Biochemist: The target is a tetratricopeptide repeat protein from Azospirillum, possibly just one domain of it. The site mixes leucines and aromatic rings with charged side chains and a glycine-rich loop. How does a helical minibinder cover the greasy parts while accommodating the polar ones?

Target: LKAAIGSPTPSPAGNPPVADGDRAAALDACIALAERNRLDPVVHYRLGLLEEELGVGDPIAAFKRALYLDSDFALADYHLALAYWRRGKLAPAQRHFRNARATVAAHDATELVAEGGGLTVAELRSMIDLWFSGEEP

Starting binder: MNTISERFLLWSMLDYAELMKRQGFPLPDFLEFLKKAIESDDFDFREVVRRFLEYVKRFKEKR

A model of the two together, with the target as the first chain:
């Protein structure tokens, strides 16, 4: 599903509530990984994504844990910003979009973004910049 | 199979496409493409990114 823009959550993930037991099992596995790998920022980031998709837990806290462990994790800032934005929290959303922009500005444009599936720094920067287009940021 | 991170990048693109639609930019076919992609576990992530950035460029030029 479909996130409602600026919406206070008509299902911000727009996900089927439980697409099937696979998603519930994935969540349990990810929670277990996060508990066993408390210092791995990627595990907390992925937990945050899954919690946001399923509409459970505390995805904002999970993204914050990822950033505490790795302040250079641009995608964690990016998705934290979007999580705030989907909940109507525009000031923290803007702050975290700015953090993501600053992080990618410190990296070479051709570098691949951690957890980005082949996304380059230049591409992520372009996506982040959209949230500042015009007079809005 | 797409990773959850790829899926959420697609969701961010869909969120922004909805904003473009609200500002009157005509993207009904592209919006449908994004919506169908998000319902799939096997979309072409690189193609989605390429098309999204292309549409955004057109949107910014129109403004």
């Amino acid at each position: 599903l479909k996130a409602a823009i600026g919406s206070p959550t008509p299902s911000p993930a727009g996900n089927p509530p439980v697409a099937d037991g696979d998603r519930a099992a994935a969540l349990d596995a990810c929670i277990a990984l996060a508990e066993r790998n408390r210092l791995d920022p990627v595990v907390h980031y992925r937990l945050g994504l899954l919690e946001e998709e399923l509409g459970v837990g505390d995805p904002i806290a999970a993204f914050k844990r990822a950033l505490y462990l790795d302040s250079d994790f641009a995608l964690a800032d990016y998705h934290l910003a979007l999580a705030y934005w989907r909940r109507g929290k525009l000031a923290p959303a803007q702050r975290h979009f700015r953090n993501a922009r600053a992080t990618v500005a410190a990296h070479d444009a051709t570098e691949l973004v951690a957890e980005g599936g082949g996304l380059t720094v230049a591409e992520l920067r372009s996506m982040i910049d959209l949230w500042f287009s015009g007079e809005e940021p | 199979m797409n990773t959850i991170s790829e899926r959420f990048l697609l969701w961010s693109m869909l969120d922004y496409a909805e904003l473009m639609k609200r500002q009157g930019f005509p993207l009904p076919d592209f919006l449908e493409f994004l919506k169908k992609a998000i319902e799939s576990d096997d979309f072409d992530f690189r193609e989605v990114v390429r098309r999204f950035l292309e549409y955004v460029k057109r949107f910014k030029e129109k403004r």

Structural biologist: Mainly with its first and third helices. All the structures and binding outcomes here are computational estimates, and none has been measured.

Biochemist: What happens with binder Ser5 to Gln?

Structural biologist: This first-helix serine packs against target Tyr45 and Glu115, hydrogen bonding to the tyrosine and the glutamate's backbone. The mutation is predicted to be damaging. Gln bonds to Glu115 but loses Tyr45, and binder contacts with target Leu75 and Gly117 disappear, which may explain the cost.

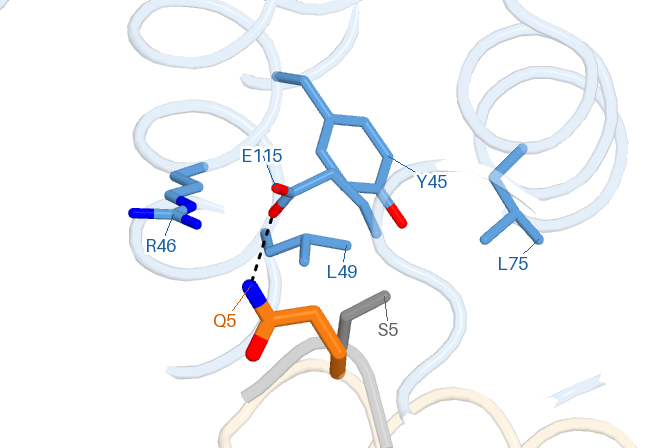
Binder Ser5 to Gln near target Tyr45 and Glu115, with the old side chain gray, the new one orange and target residues blue. In every panel, a dashed line is a polar contact in that particular model; only those that persist from model to model count as bonds in the text.

Biochemist: And Ser5 to Val?

Structural biologist: Replacing that same hydrogen-bonding serine is predicted to be severely damaging. Val touches only target Gly116, and the Leu75 and Gly117 contacts go again. A branched side chain unable to hydrogen bond probably suits this loop edge poorly.

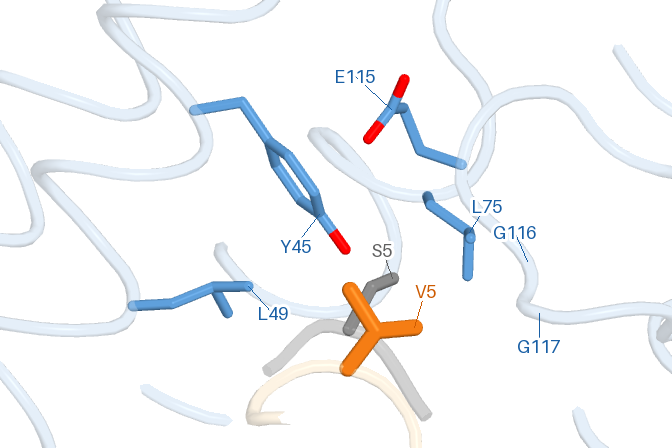
Binder Ser5 to Val, with target Tyr45, Glu115, Gly116 and Gly117.

Biochemist: What about binder Leu53 to Phe, in the third helix?

Structural biologist: Leu53 rests against target Glu123. The swap is predicted to be tolerated, with no real change. The ring also reaches target Ser126 and Met127, but the extra coverage apparently adds little, so we keep Leu.

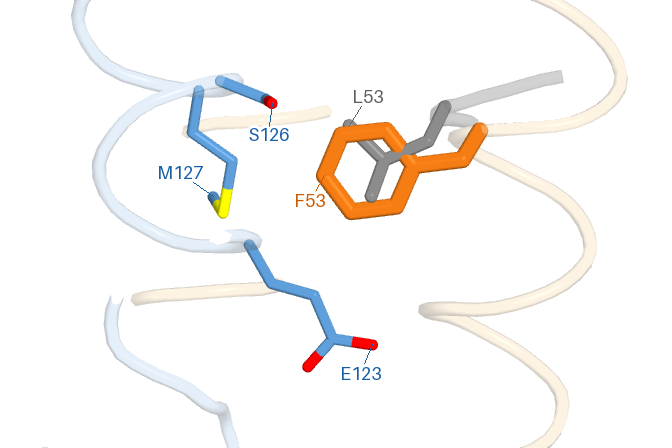
Binder Leu53 to Phe, with target Glu123, Ser126 and Met127.

Biochemist: Suppose binder Ser5 goes to Glu.

Structural biologist: That replaces the partner of target Tyr45 and Glu115, and the predicted effect is damaging. The binder shifts, and Glu forms a salt bridge with target Arg46 but lies near the like-charged Glu115. Repulsion and the lost hydrogen bonds plausibly outweigh the bridge.

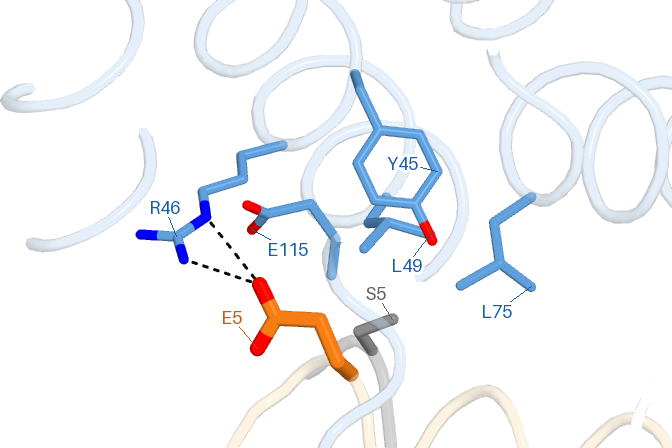
Binder Ser5 to Glu, with target Tyr45, Arg46 and Glu115.

Biochemist: How does binder Leu9 to Ala fare?

Structural biologist: This first-helix leucine nestles among target Leu75, Tyr78, His79, Gly116 and Leu119. Shortening it is predicted to be highly damaging. No reliable bound arrangement emerges, so new contacts can't be described. Presumably a methyl group cannot fill this largely hydrophobic pocket.

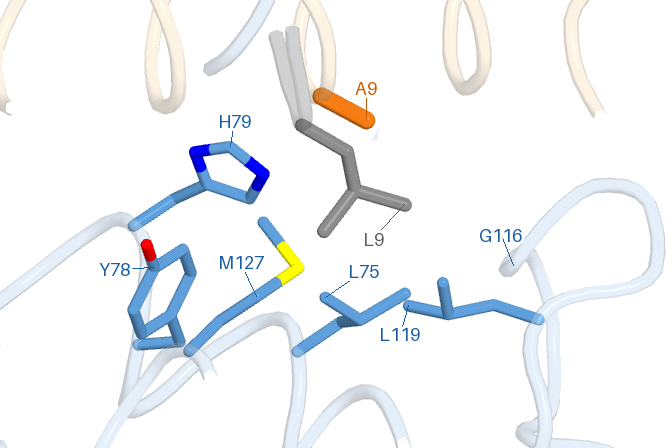
Binder Leu9 to Ala, with target Leu75, Tyr78, His79 and Leu119.

Biochemist: And its neighbor, Phe8 to Met?

Structural biologist: Phe8 lies on target Leu49, Glu52 and Glu53. This mutation is predicted to be advantageous, making it the best design so far. Met keeps all three partners, binder Ile4 gains target Glu53, and binder Asp15 gains target Trp131, although Ser5 loses Tyr45. Perhaps removing the rigid ring lets the helix settle more comfortably.

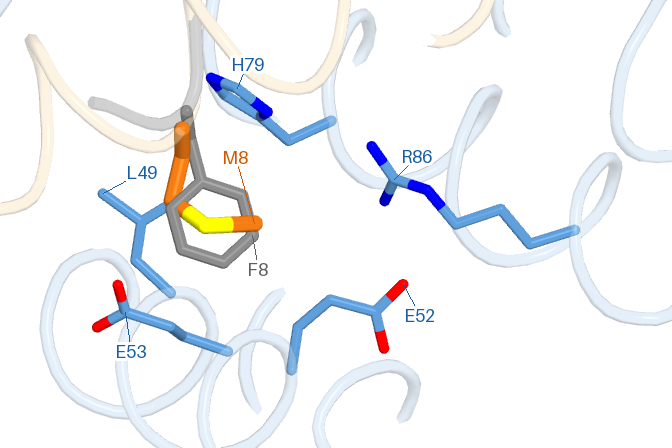
Binder Phe8 to Met, with target Leu49, Glu52 and Glu53.

Biochemist: With Met8 carried forward, what does binder Phe52 to Leu do?

Structural biologist: Phe52, in the third helix, contacts target Leu130. Leucine is predicted to be tolerated. It touches both Leu130 and Met127, while binder Leu9 loses target Gly116 and Leu119. Gains and losses may cancel, and Phe stays.

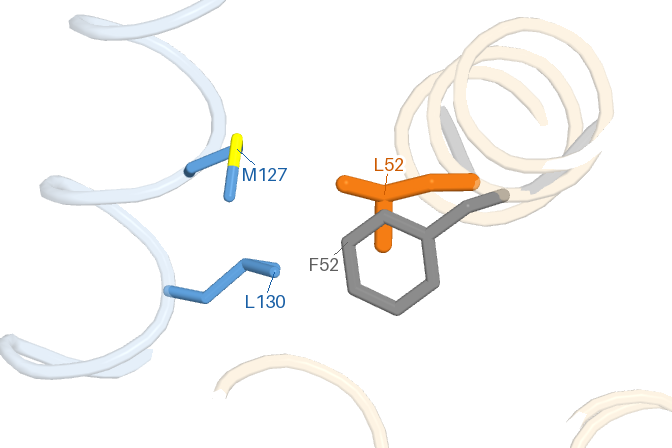
Binder Phe52 to Leu, with target Met127 and Leu130.

Biochemist: What about binder Arg7 to Pro?

Structural biologist: Arg7 makes a salt bridge with target Glu53, though it also sits near the positive Arg23. The prediction is a strongly damaging change. Pro holds no lasting contact, and the binder moves. Proline both removes the bridge and tends to distort a helix, so either could be responsible.

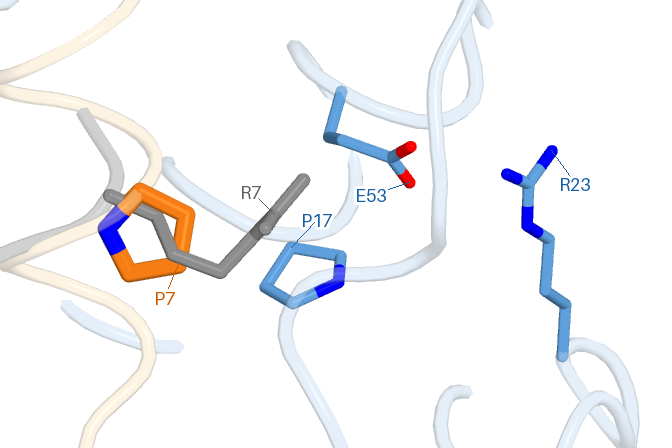
Binder Arg7 to Pro, with target Arg23 and Glu53.

Biochemist: And binder Val56 to Ser?

Structural biologist: Val56 meets target Leu130 from the third helix. Serine is predicted to be advantageous, and this variant becomes the best design so far. Ser still touches Leu130, binder Tyr16 gains a hydrogen bond to that residue's backbone, and binder Asp15 loses target Trp131. A smaller side chain may allow a closer fit, though the Tyr16 bond also appears with Ser5 to Gln, so it guarantees nothing.

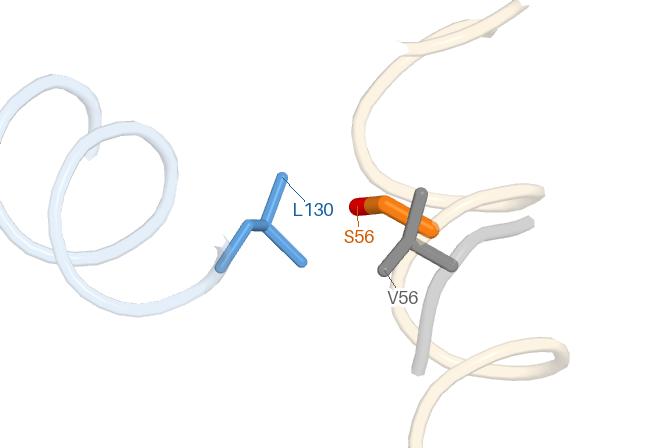
Binder Val56 to Ser, with target Leu130.

Biochemist: Keeping Met8 and Ser56, what comes of binder Met1 to Ser?

Structural biologist: Met1 sits at the chain's tip without a persistent target contact. The change is predicted to be neutral. Ser finds no partner either, which probably explains it, and Met remains.

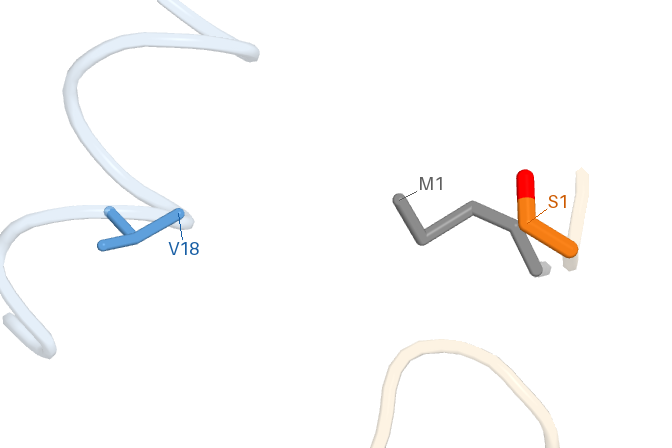
Binder Met1 to Ser, with target Val18.

Biochemist: What does Ser5 to Gln do in this background?

Structural biologist: The binder's serine now has only its hydrogen bond to the backbone of target Glu115. Here the mutation is predicted to be tolerated. Gln packs against Glu115 and bonds to it. With Tyr45 already out of contact, there may be less to lose than before. We retain Ser.

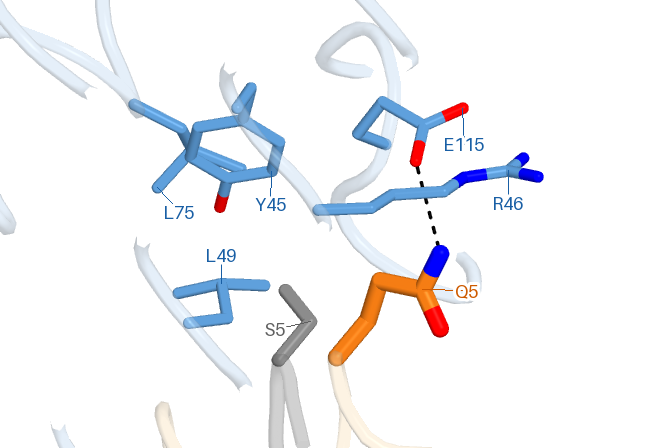
Binder Ser5 to Gln, with target Tyr45, Arg46 and Glu115.

Biochemist: And binder Met8 to Gly?

Structural biologist: Met8 covers target Leu49, Glu52 and Glu53. Removing its side chain is predicted to be tolerated. Gly only grazes target Leu49 and His79, but the binder shifts, Ile4 meets target Arg46, and Ser5 recovers target Tyr45. These contacts may compensate, and Met's earlier benefit could owe more to losing the ring than to its own packing. Met stays.

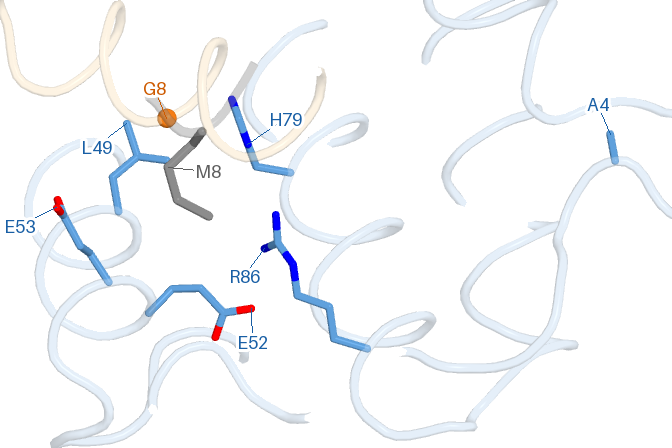
Binder Met8 to Gly, with target Leu49, Glu52, Glu53 and His79.

Biochemist: How about binder Leu53 to Ile?

Structural biologist: Leu53 still leans on target Glu123, and the predicted result is neutral. Ile keeps that contact, while binder Phe52 gains target Met127. As with Phe, the exact hydrophobic shape seems unimportant, so Leu remains.

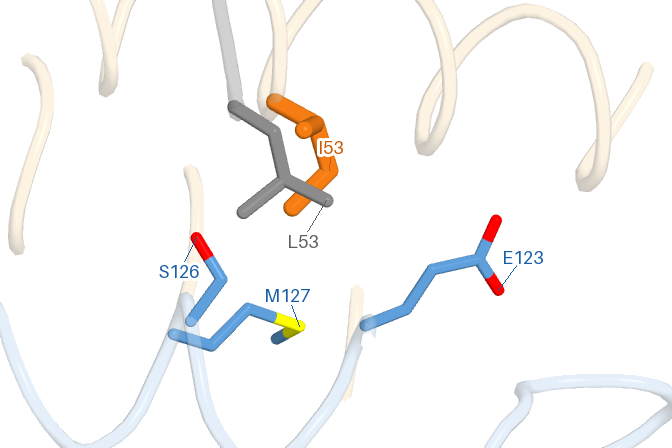
Binder Leu53 to Ile, with target Glu123, Ser126 and Met127.

Biochemist: And binder Val49 to Thr?

Structural biologist: This third-helix valine packs against target Leu119 and Glu123. Threonine is predicted to be tolerated, without a gain. It merely brushes both, while binder Ser5 regains its bond to target Tyr45, possibly offsetting the looser packing. Val is kept.

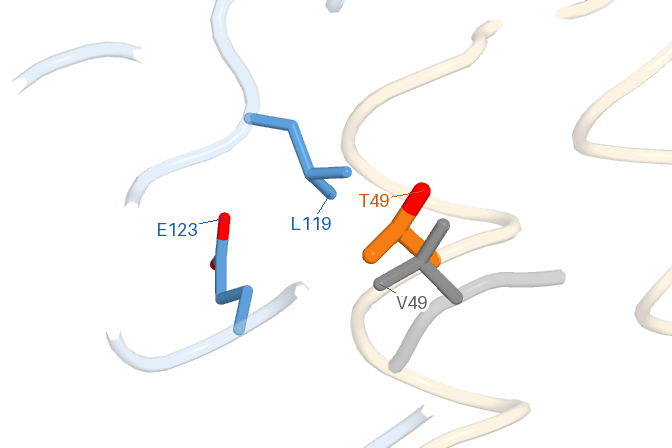
Binder Val49 to Thr, with target Leu119 and Glu123.

Biochemist: What happens with binder Asp15 to Leu?

Structural biologist: From the first helix, Asp15 touches target Trp85 and forms a salt bridge with Arg86. The mutation is predicted to be tolerated. The binder repositions, Leu packs against Arg86, and binder Ser5 and Leu9 regain target Tyr45 and Leu75 respectively. The bridge seems replaceable, though Asp stays.

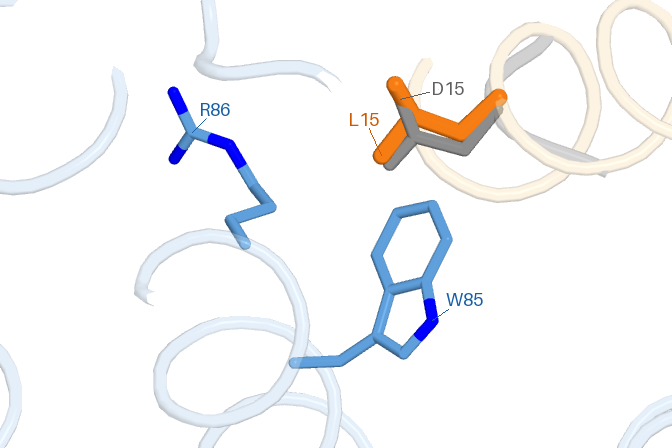
Binder Asp15 to Leu, with target Trp85 and Arg86 and the old binder laid onto the new pose.

Biochemist: And binder Glu39 to Gln?

Structural biologist: Glu39, in the second helix, has no stable target partner. A neutral effect is predicted. Gln just skims target Pro17, probably too lightly to matter, so Glu remains.

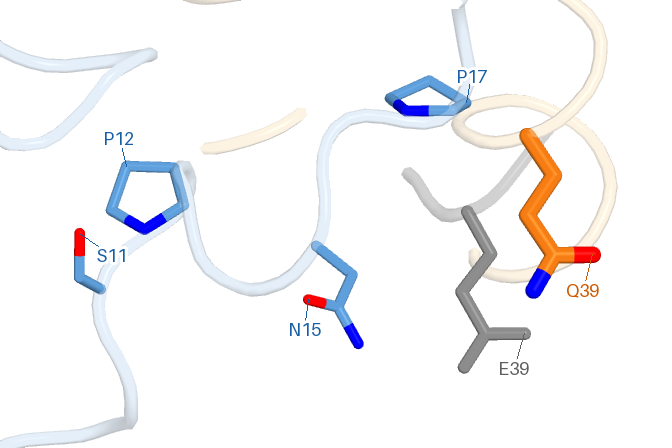
Binder Glu39 to Gln, with target Pro12, Asn15 and Pro17.

Biochemist: What about binder Leu9 to Asn?

Structural biologist: Leu9 now sits against target Tyr78, Gly116 and Leu119. Asparagine is predicted to be damaging. It hydrogen bonds to target His79 as the binder shifts, but gives up the leucine's packing. Together with Ala, this suggests the pocket needs nonpolar bulk that one hydrogen bond cannot replace.

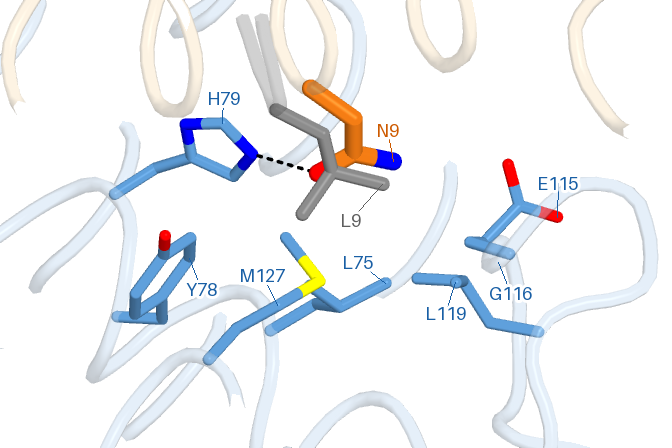
Binder Leu9 to Asn, with target Tyr78, His79, Gly116 and Leu119.

Biochemist: And binder Glu39 to Asp?

Structural biologist: Shortening this unpartnered glutamate is predicted to be tolerated. Asp makes no consistent contact either, as expected for a position outside the interface, and we keep Glu.

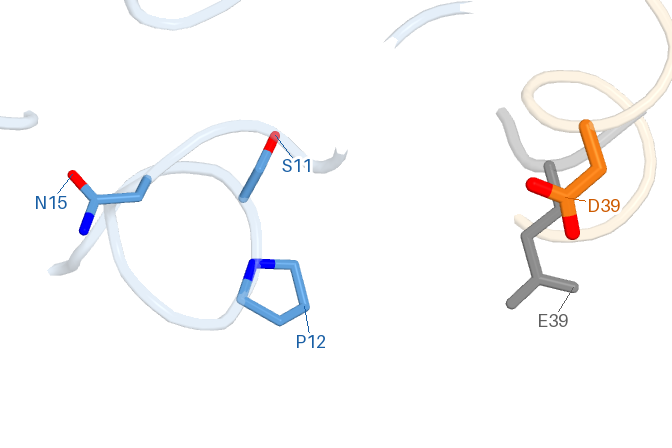
Binder Glu39 to Asp, with target Ser11, Pro12 and Asn15.

Biochemist: How does binder Asp15 to Gln turn out?

Structural biologist: The aspartate contacts target Trp85 and pairs with Arg86. Glutamine is predicted to be tolerated, with no clear benefit. The binder shifts, and Gln keeps Trp85 while hydrogen bonding to Arg86. Like Leu, it suggests that negative charge is optional here. Asp is retained.

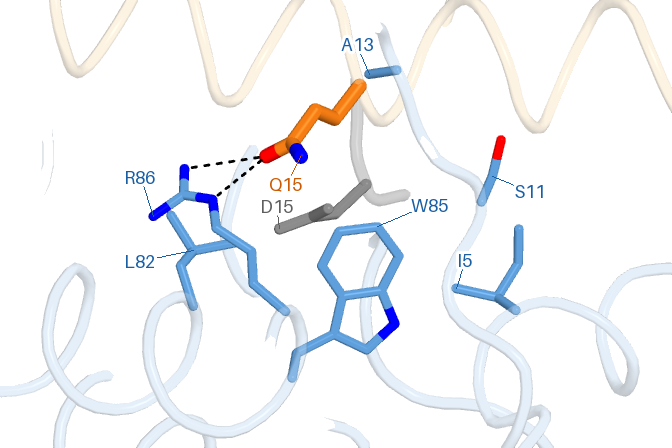
Binder Asp15 to Gln, with target Trp85 and Arg86.

Biochemist: So which design is best overall?

Structural biologist: The one combining Phe8 to Met and Val56 to Ser. It is predicted to bind better than the starting design, with a confidently modelled interface.

Final binder: MNTISERMLLWSMLDYAELMKRQGFPLPDFLEFLKKAIESDDFDFREVVRRFLEYSKRFKEKR

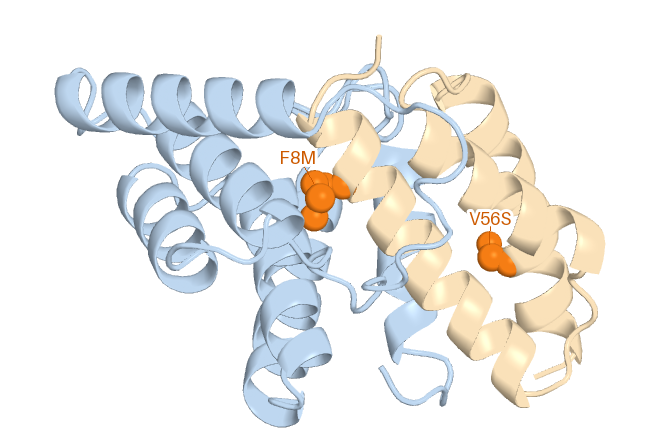
The final complex, with the target pale blue, the binder pale orange and the side chains that differ from the start as orange spheres.

Biochemist: What does this target want from a binder?

Structural biologist: The predictions favor a substantial hydrophobic side chain at binder position 9, against target Tyr78 and Leu119, and Arg7 paired with target Glu53, though only Pro is compared with it. They favor Ser5 beside target Glu115, with Gln acceptable in one background. Less bulk can help: Met rather than Phe at binder position 8, and Ser rather than Val at 56.

Binder Ile4, Trp11, Ser12, Met13, Tyr16, Leu19 and Arg46 also carry the modelled interface, but their alternatives are unexplored. Positions 15, 49, 52 and 53 accept the substitutions tried, while 1 and 39 seem to contribute little. The predictions argue against Ala or Asn at 9, Pro at 7, and Val or Glu at 5, and against assuming that a new salt bridge or hydrogen bond will repay the contacts it displaces.